Designing a minibinder for a Holophagaceae STAS domain

The site on this STAS domain-containing protein from Holophagaceae is a mostly helical surface that mixes hydrophobic side chains with charged ones. A binder has to cover the greasy parts while leaving the charges with either water or a suitable partner.

Target sequence: MNLTSRNEDRTATIGLDGRFTFEAHAAFKASTRNALETPGLERIVLDMEKVTYLDASSLGMILLLREAAEARQVSVELRRPSAPVMNLLEVVRFERLFKITS

Starting binder, 77 residues: DDDDDEDFIKWLKALAKFIIELAKEGNSKAAKILLKLLKQAIKKYQKDNDLSDETVKKINKILAKALKKIKKKKKKK

A model of the two together, with the target as the first chain:
Amino acid sequence: MNLTSRNEDRTATIGLDGRFTFEAHAAFKASTRNALETPGLERIVLDMEKVTYLDASSLGMILLLREAAEARQVSVELRRPSAPVMNLLEVVRFERLFKITS
Amino acid sequence: DDDDDEDFIKWLKALAKFIIELAKEGNSKAAKILLKLLKQAIKKYQKDNDLSDETVKKINKILAKALKKIKKKKKKK
């Protein structure tokens, strides 16, 4: 999986491209940590437009990100999940924890 | 590597915590689906990695806690 990072104002947008599995762990941790170290950051957006597959490891990593971000009063938003990915997110009730937009 | 195992345990705990929250709220179907996905991810990680006995014990404790909570909620109608 490839990650991109883009900061605009108080929002860090992390683009996820490919299979989001535990193999992406180190890159995801590094990208999100770098974002959270940005002074004055208010929001992290995970752009999932190019995510082809999620598993429980990716769900767990997103939950860990939420915990770390919450400690710094940064919100986490999920953006543009494909229909299969959105179905998984809804089945496990991730909409309870995250704003999910198209 | 040991850092990967620690991070694996951290996300297992985060996911298990959410499973337990779903069960407490009466979302038993979502909790069970997520637990199944969690077990599949653990099985894959164990297949690909040589886990220490300590790591295996931590994994089993996390799973037992989540399963126990789901079963208790099923009995409390």

The structures are all models, and every effect comes from comparing predicted interfaces rather than from measurement.

At the start, the binder's first helix runs from the target's Phe22 and Lys29, past Ala56 and Leu64, to Arg93 and Arg96. Its second helix meets the target's Val91, Val92 and Phe22. All changes are to the binder, and each candidate is built on and compared with the best design so far.

1. L15I, N27D and A30W together leave predicted binding greatly reduced. Originally, binder Leu15 rests against target Ala56, loop residue Asn27 hydrogen-bonds to target Arg93, and Ala30 grazes the target's Val91, Val92 and Arg93. The candidate cannot be placed reliably, so its contacts are unknown. Tryptophan may be too large for alanine's space, but no change is tested separately.

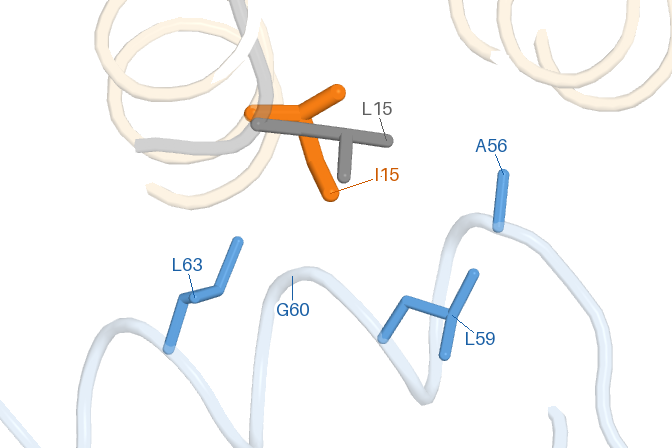
L15I near target Ala56, Leu59, Gly60 and Leu63, with the old side chain gray, the new one orange and the target's residues blue. Dashes in these pictures mark polar contacts in a single prediction; a bond that most other predictions lack is treated as absent in the text.

2. With D48E, predicted binding is essentially unchanged. Neither acid makes a lasting target contact from this position in the second helix, which probably explains why the extra length matters little. Binder Leu15 picks up target Leu63 without evident benefit, and Asp48 stays.

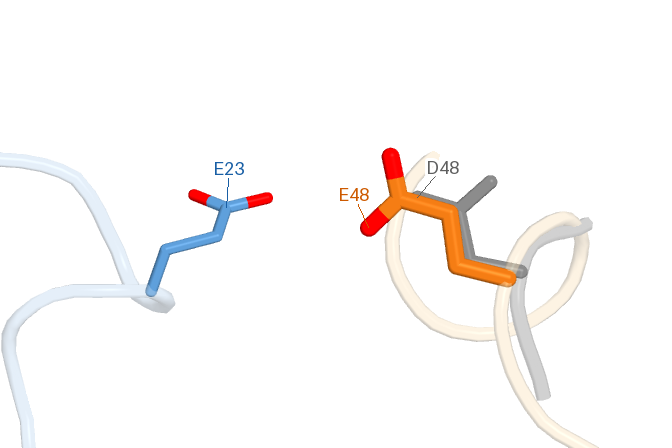
D48E beside target Glu23.

3. I33V also leaves predicted binding about unchanged. Both side chains lie against target Val91 from the second helix, so the methyl group removed seems to contribute little. The starting design is retained.

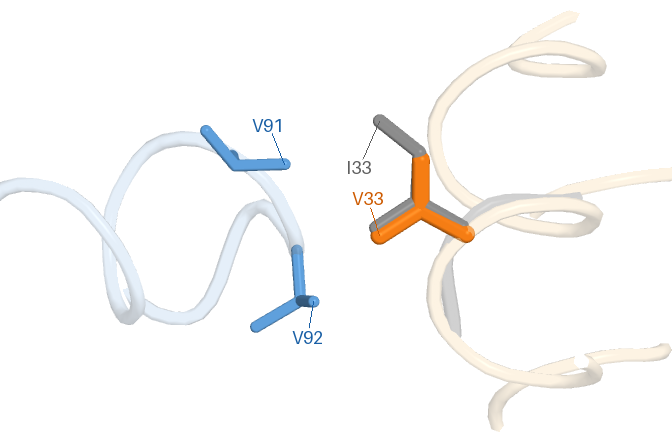
I33V with target Val91 and Val92.

4. Predicted binding is reduced by D7S, A14N, L15F and L34N. On the binder, Asn14 adds a hydrogen bond to target Glu67, Phe15 spreads from target Ala56 onto Leu59, Gly60 and Leu63, and Asn34 bonds to the target's Val92 backbone. However, Ser7 gives up the salt bridge to target Lys29, and binder Trp11 loses target Phe22 while gaining a bond to the Ser57 backbone. The new contacts may not repay those losses, and the set is dropped.

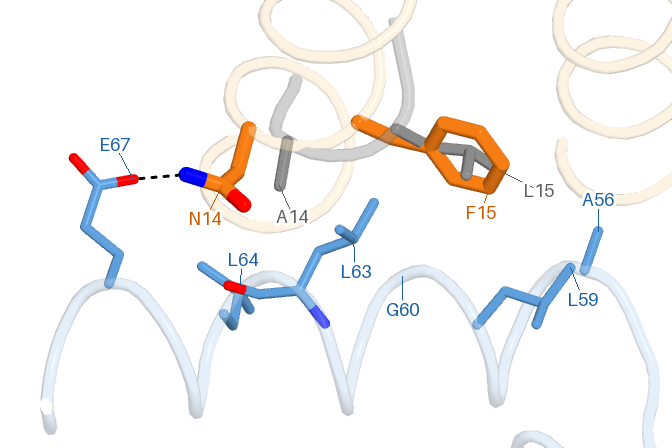
L15F and A14N with target Ala56, Leu59, Gly60, Leu63, Leu64 and Glu67.

5. Combining D4N, L15F and L34F greatly reduces predicted binding. Binder Asp4 only skims target Phe22 and His25, while the two leucines sit against target Ala56 and Val92. No dependable complex emerges afterward. Two aromatic rings could crowd the interface, though there are no contacts to confirm it.

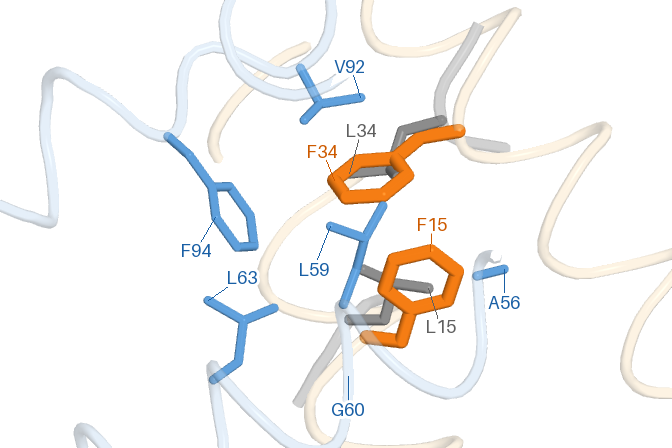
L15F and L34F near target Ala56, Leu59, Gly60, Leu63, Val92 and Phe94.

6. A14G alone greatly reduces predicted binding. Binder Ala14, in the first helix, sets its methyl group against target Leu64, and with glycine the binder has no reliable placement. Glycine both removes that contact and makes a helix more flexible, and either could be responsible.

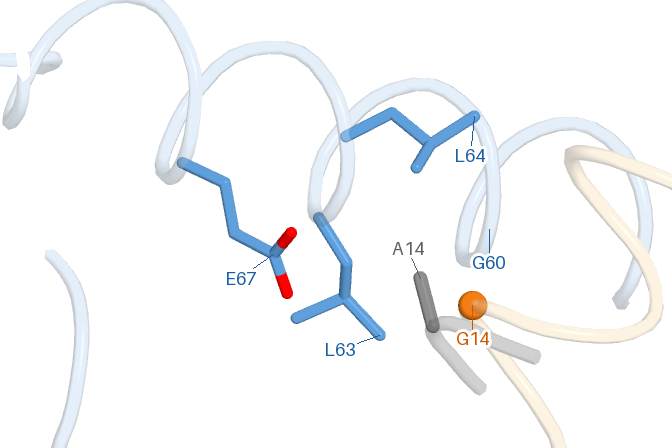
A14G with target Gly60, Leu63, Leu64 and Glu67.

7. For K17I, L22K and Y45M, predicted binding is again greatly reduced. In the starting binder, Lys17 hardly reaches target Glu67, Leu22 lies along target Arg93, and Tyr45 covers target Phe22. The candidate's position is too uncertain to read. Lys22 would bring a positive charge near the target's arginines, a plausible penalty, but losing the tyrosine ring could also matter.

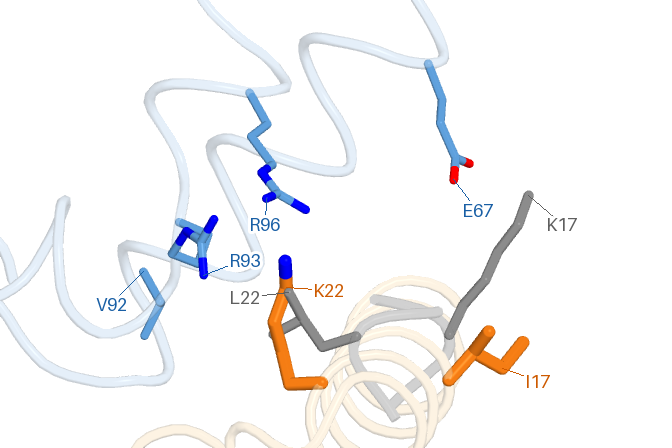
L22K and K17I near target Glu67, Val92, Arg93 and Arg96.

8. With F18Y, N27E and I33F, predicted binding is greatly improved. Binder Tyr18 keeps phenylalanine's contacts with target Leu63, Phe94 and Leu97, and now hydrogen-bonds to the backbone of Val92 and Arg93, as its added hydroxyl allows. Binder Glu27 turns a hydrogen bond with target Arg93 into a salt bridge. Binder Phe33 extends from target Val91 onto Leu88 and Val92. Elsewhere, binder Asp4 settles against target His25 and binder Trp11 leaves target Leu64. Each change plausibly suits its surroundings, so the credit is shared, and all three are carried forward.

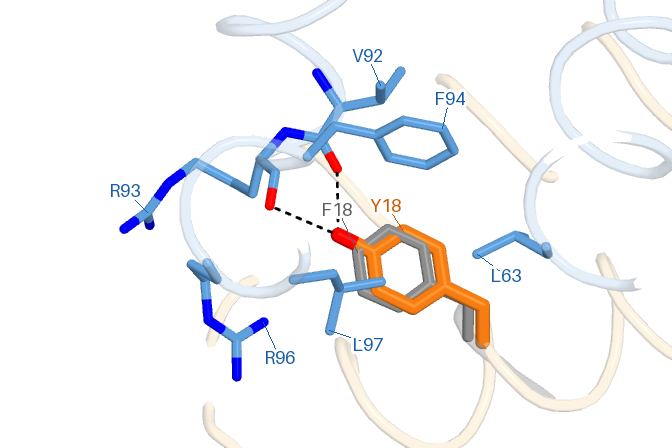
F18Y with target Leu63, Val92, Arg93, Phe94, Arg96 and Leu97.

9. F8E, L15E and K17R give reduced predicted binding. Binder Arg17 forms a salt bridge with target Glu67, but Glu8 abandons the contact with target Phe22. Binder Glu15 moves from target Ala56 to Gly60 and Leu63, bonding to the Gly60 backbone, and binder Asp4 and Asp7 lose contacts with target His25. Placing acids on nonpolar surface probably costs more than the bridge returns, and none of these is kept.

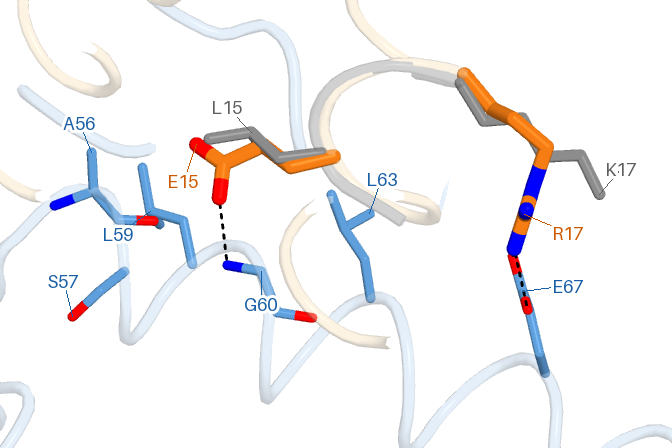
L15E and K17R with target Ala56, Ser57, Leu59, Gly60, Leu63 and Glu67.

10. Predicted binding is greatly reduced with D7E, E25P, A30E and F33L. Binder Glu7 preserves the bridge to target Lys29, and position 30 remains marginal. Binder Pro25 loses the bridge to target Arg96 and may distort the first helix, while Leu33 reaches only target Val91, releasing Leu88 and Val92. Weakened contact with this end of the site is the likely cause.

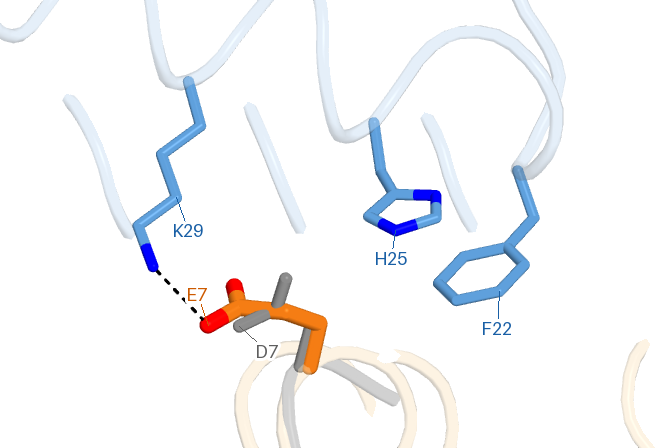
D7E with target Phe22, His25 and Lys29.

11. After D4Q, F8M and L15G, predicted binding is roughly unchanged. Binder Gln4 loses the hydrogen bond to target His25 but lies against it and Phe22, and Met8 takes over the contact with Phe22. Binder Gly15 leaves target Ala56 and only brushes Leu63. The binder's Trp11 and Phe33 also lose target Ala56 and Leu88, respectively. Leucine at 15 thus appears dispensable in this combination, but the changes are not adopted.

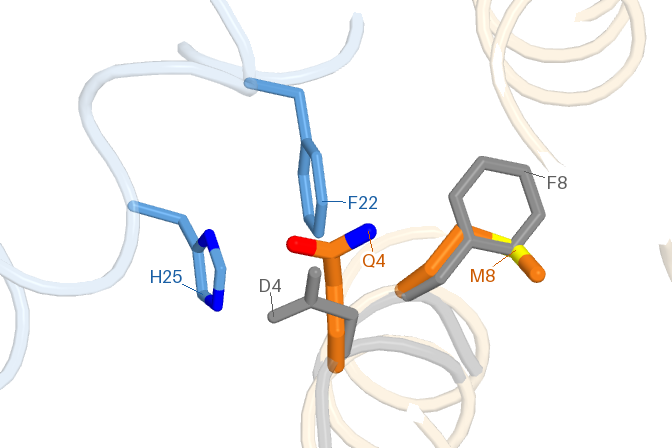
D4Q and F8M with target Phe22 and His25.

12. E25Q on its own reduces predicted binding. Glutamine has nearly the shape of glutamate without its charge, and the binder's salt bridge to target Arg96 becomes a hydrogen bond. Binder Glu27 now pairs with Arg96, evidently without making up the difference. This suggests that the charge at 25 matters, and Glu25 stays.

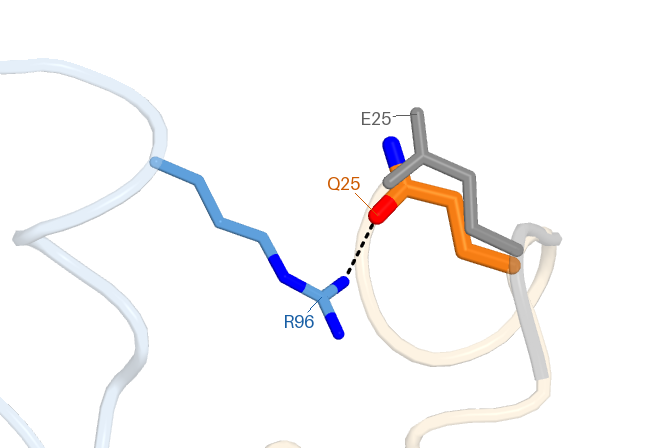
E25Q with target Arg96.

13. A14Q, K17Y, Y18H and E25V leave predicted binding greatly reduced. Binder Gln14 adds target Leu63 and a hydrogen bond to Glu67, whereas Tyr17 finds no lasting partner. The smaller His18 keeps target Phe94, Leu97 and the Val92 backbone bond, but loses Leu63 and the Arg93 backbone bond. Binder Val25 cannot bridge to target Arg96, and binder Phe8 leaves target Phe22. The lost bridge probably contributes, given candidate 12, but the other shares are unclear.

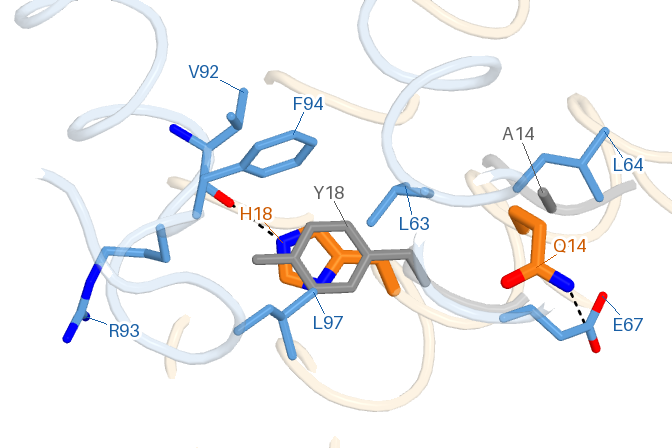
Y18H and A14Q with target Leu63, Leu64, Glu67, Val92, Arg93, Phe94 and Leu97.

14. With L15G, Y18D, F33M and L38Y, predicted binding is greatly reduced, and no trustworthy arrangement is found. The set removes the binder's rings from target Leu63, Phe94 and Leu97 and from Leu88, Val91 and Val92. It also puts a bulky tyrosine where binder Leu38 skims target Ala56. Gly15 is tolerated in candidate 11, so suspicion falls more on the others, especially an aspartate facing hydrophobic surface.

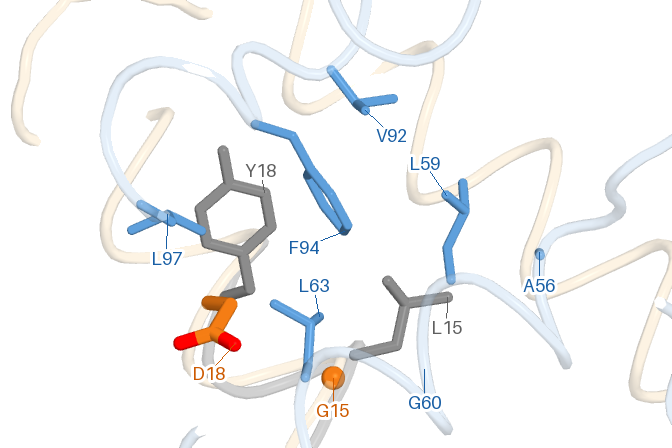
Y18D and L15G near target Ala56, Leu59, Gly60, Leu63, Val92, Phe94 and Leu97.

15. The single change L15M reduces predicted binding. Methionine lies on target Leu59 and Gly60 instead of Ala56. Binder Trp11 gains a bond to the target's Ser57 backbone but loses Phe22, as in candidate 4, and binder Asp4 lets go of target His25. A longer side chain here may shift the first helix, so Leu15 is retained.

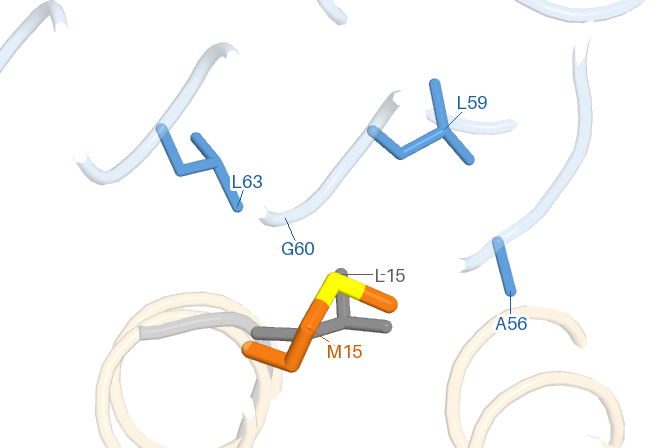
L15M with target Ala56, Leu59, Gly60 and Leu63.

16. Predicted binding is improved by L38V. Both side chains, in the second helix, make only glancing contact with target Ala56, and the one gain is binder Asp7 lying against target Lys29. The contacts do not really explain the result, though a smaller residue might let the helices settle differently. Val38 joins the best design so far.

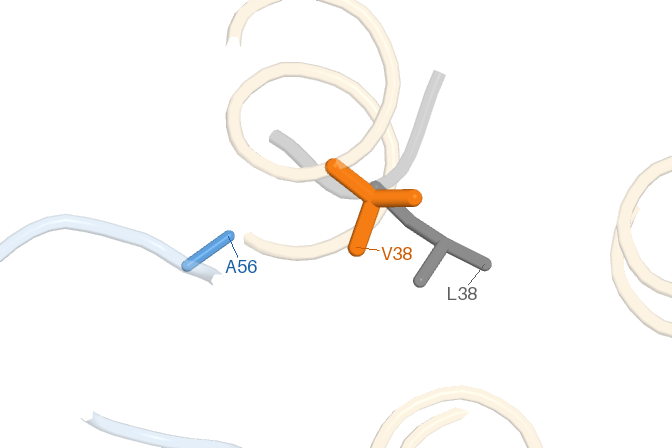
L38V with target Ala56.

17. D3Q, W11I, K17R and K69A together improve predicted binding. Binder Ile11 keeps tryptophan's contacts with target Phe22, Ser57 and Gly60 and trades Ala56 for Met61. Binder Arg17 forms a salt bridge with target Glu67, where lysine has no stable contact. Gln3 just reaches target Lys29, and position 69 in the third helix stays out of contact. Binder Asp4 shifts its packing from target His25 to Phe22, while Asp7 loses packing against Phe22 and Lys29. Ile11 and Arg17 are the likeliest contributors, though neither is isolated and Arg17 also appears in the unsuccessful candidate 9. All four are kept.

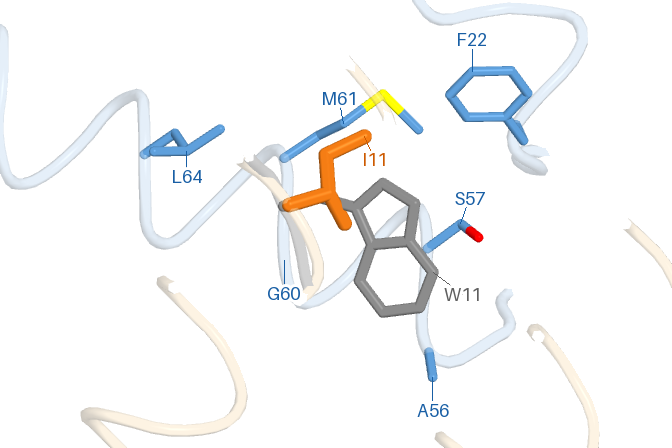
W11I with target Phe22, Ala56, Ser57, Gly60, Met61 and Leu64.

Candidate 17 is the best design overall, with a confidently modelled interface and greatly improved predicted binding relative to the start. It carries D3Q, W11I, K17R, F18Y, N27E, I33F, L38V and K69A.

Final sequence: DDQDDEDFIKILKALARYIIELAKEGESKAAKFLLKLVKQAIKKYQKDNDLSDETVKKINKILAKALKAIKKKKKKK

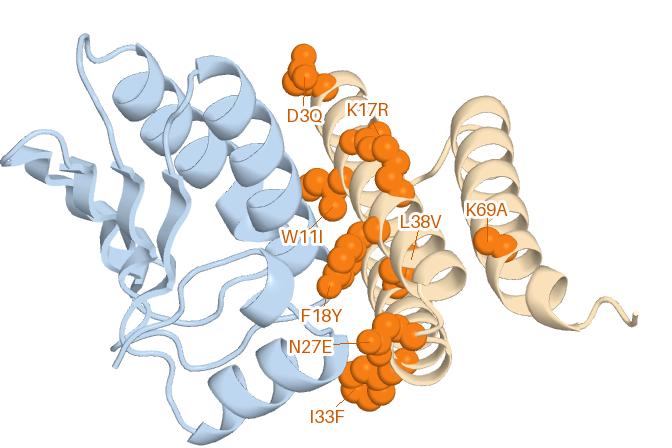
The final complex, with the target pale blue, the binder pale orange and side chains that differ from the start as orange spheres.

For this target, the predictions favor a hydrophobic binding face bordered by complementary charges. Binder Tyr18 covers target Leu63, Phe94 and Leu97 while bonding to the nearby backbone, and Phe33 covers Leu88, Val91 and Val92, although these two are only ever introduced together with Glu27. Nonpolar side chains suit the rest: binder Phe8, Ile11 and Tyr45 around target Phe22, Ala14 against Leu64, Leu15 over Ala56, Leu59 and Gly60, Leu22 along Arg93, and Leu34 against Val92. At binder position 38, valine is preferred to leucine.

At the border, the models favor binder acids at 7, 25 and 27 facing target Lys29, Arg96 and Arg93, and arginine at 17 facing Glu67. The evidence is clearest for Glu25. Single changes argue against glycine at 14, methionine at 15 and removing the charge at 25. Combined changes argue, less firmly, against acids at 8, 15 or 18, lysine at 22, and large rings at 15, 30, 34 or 38.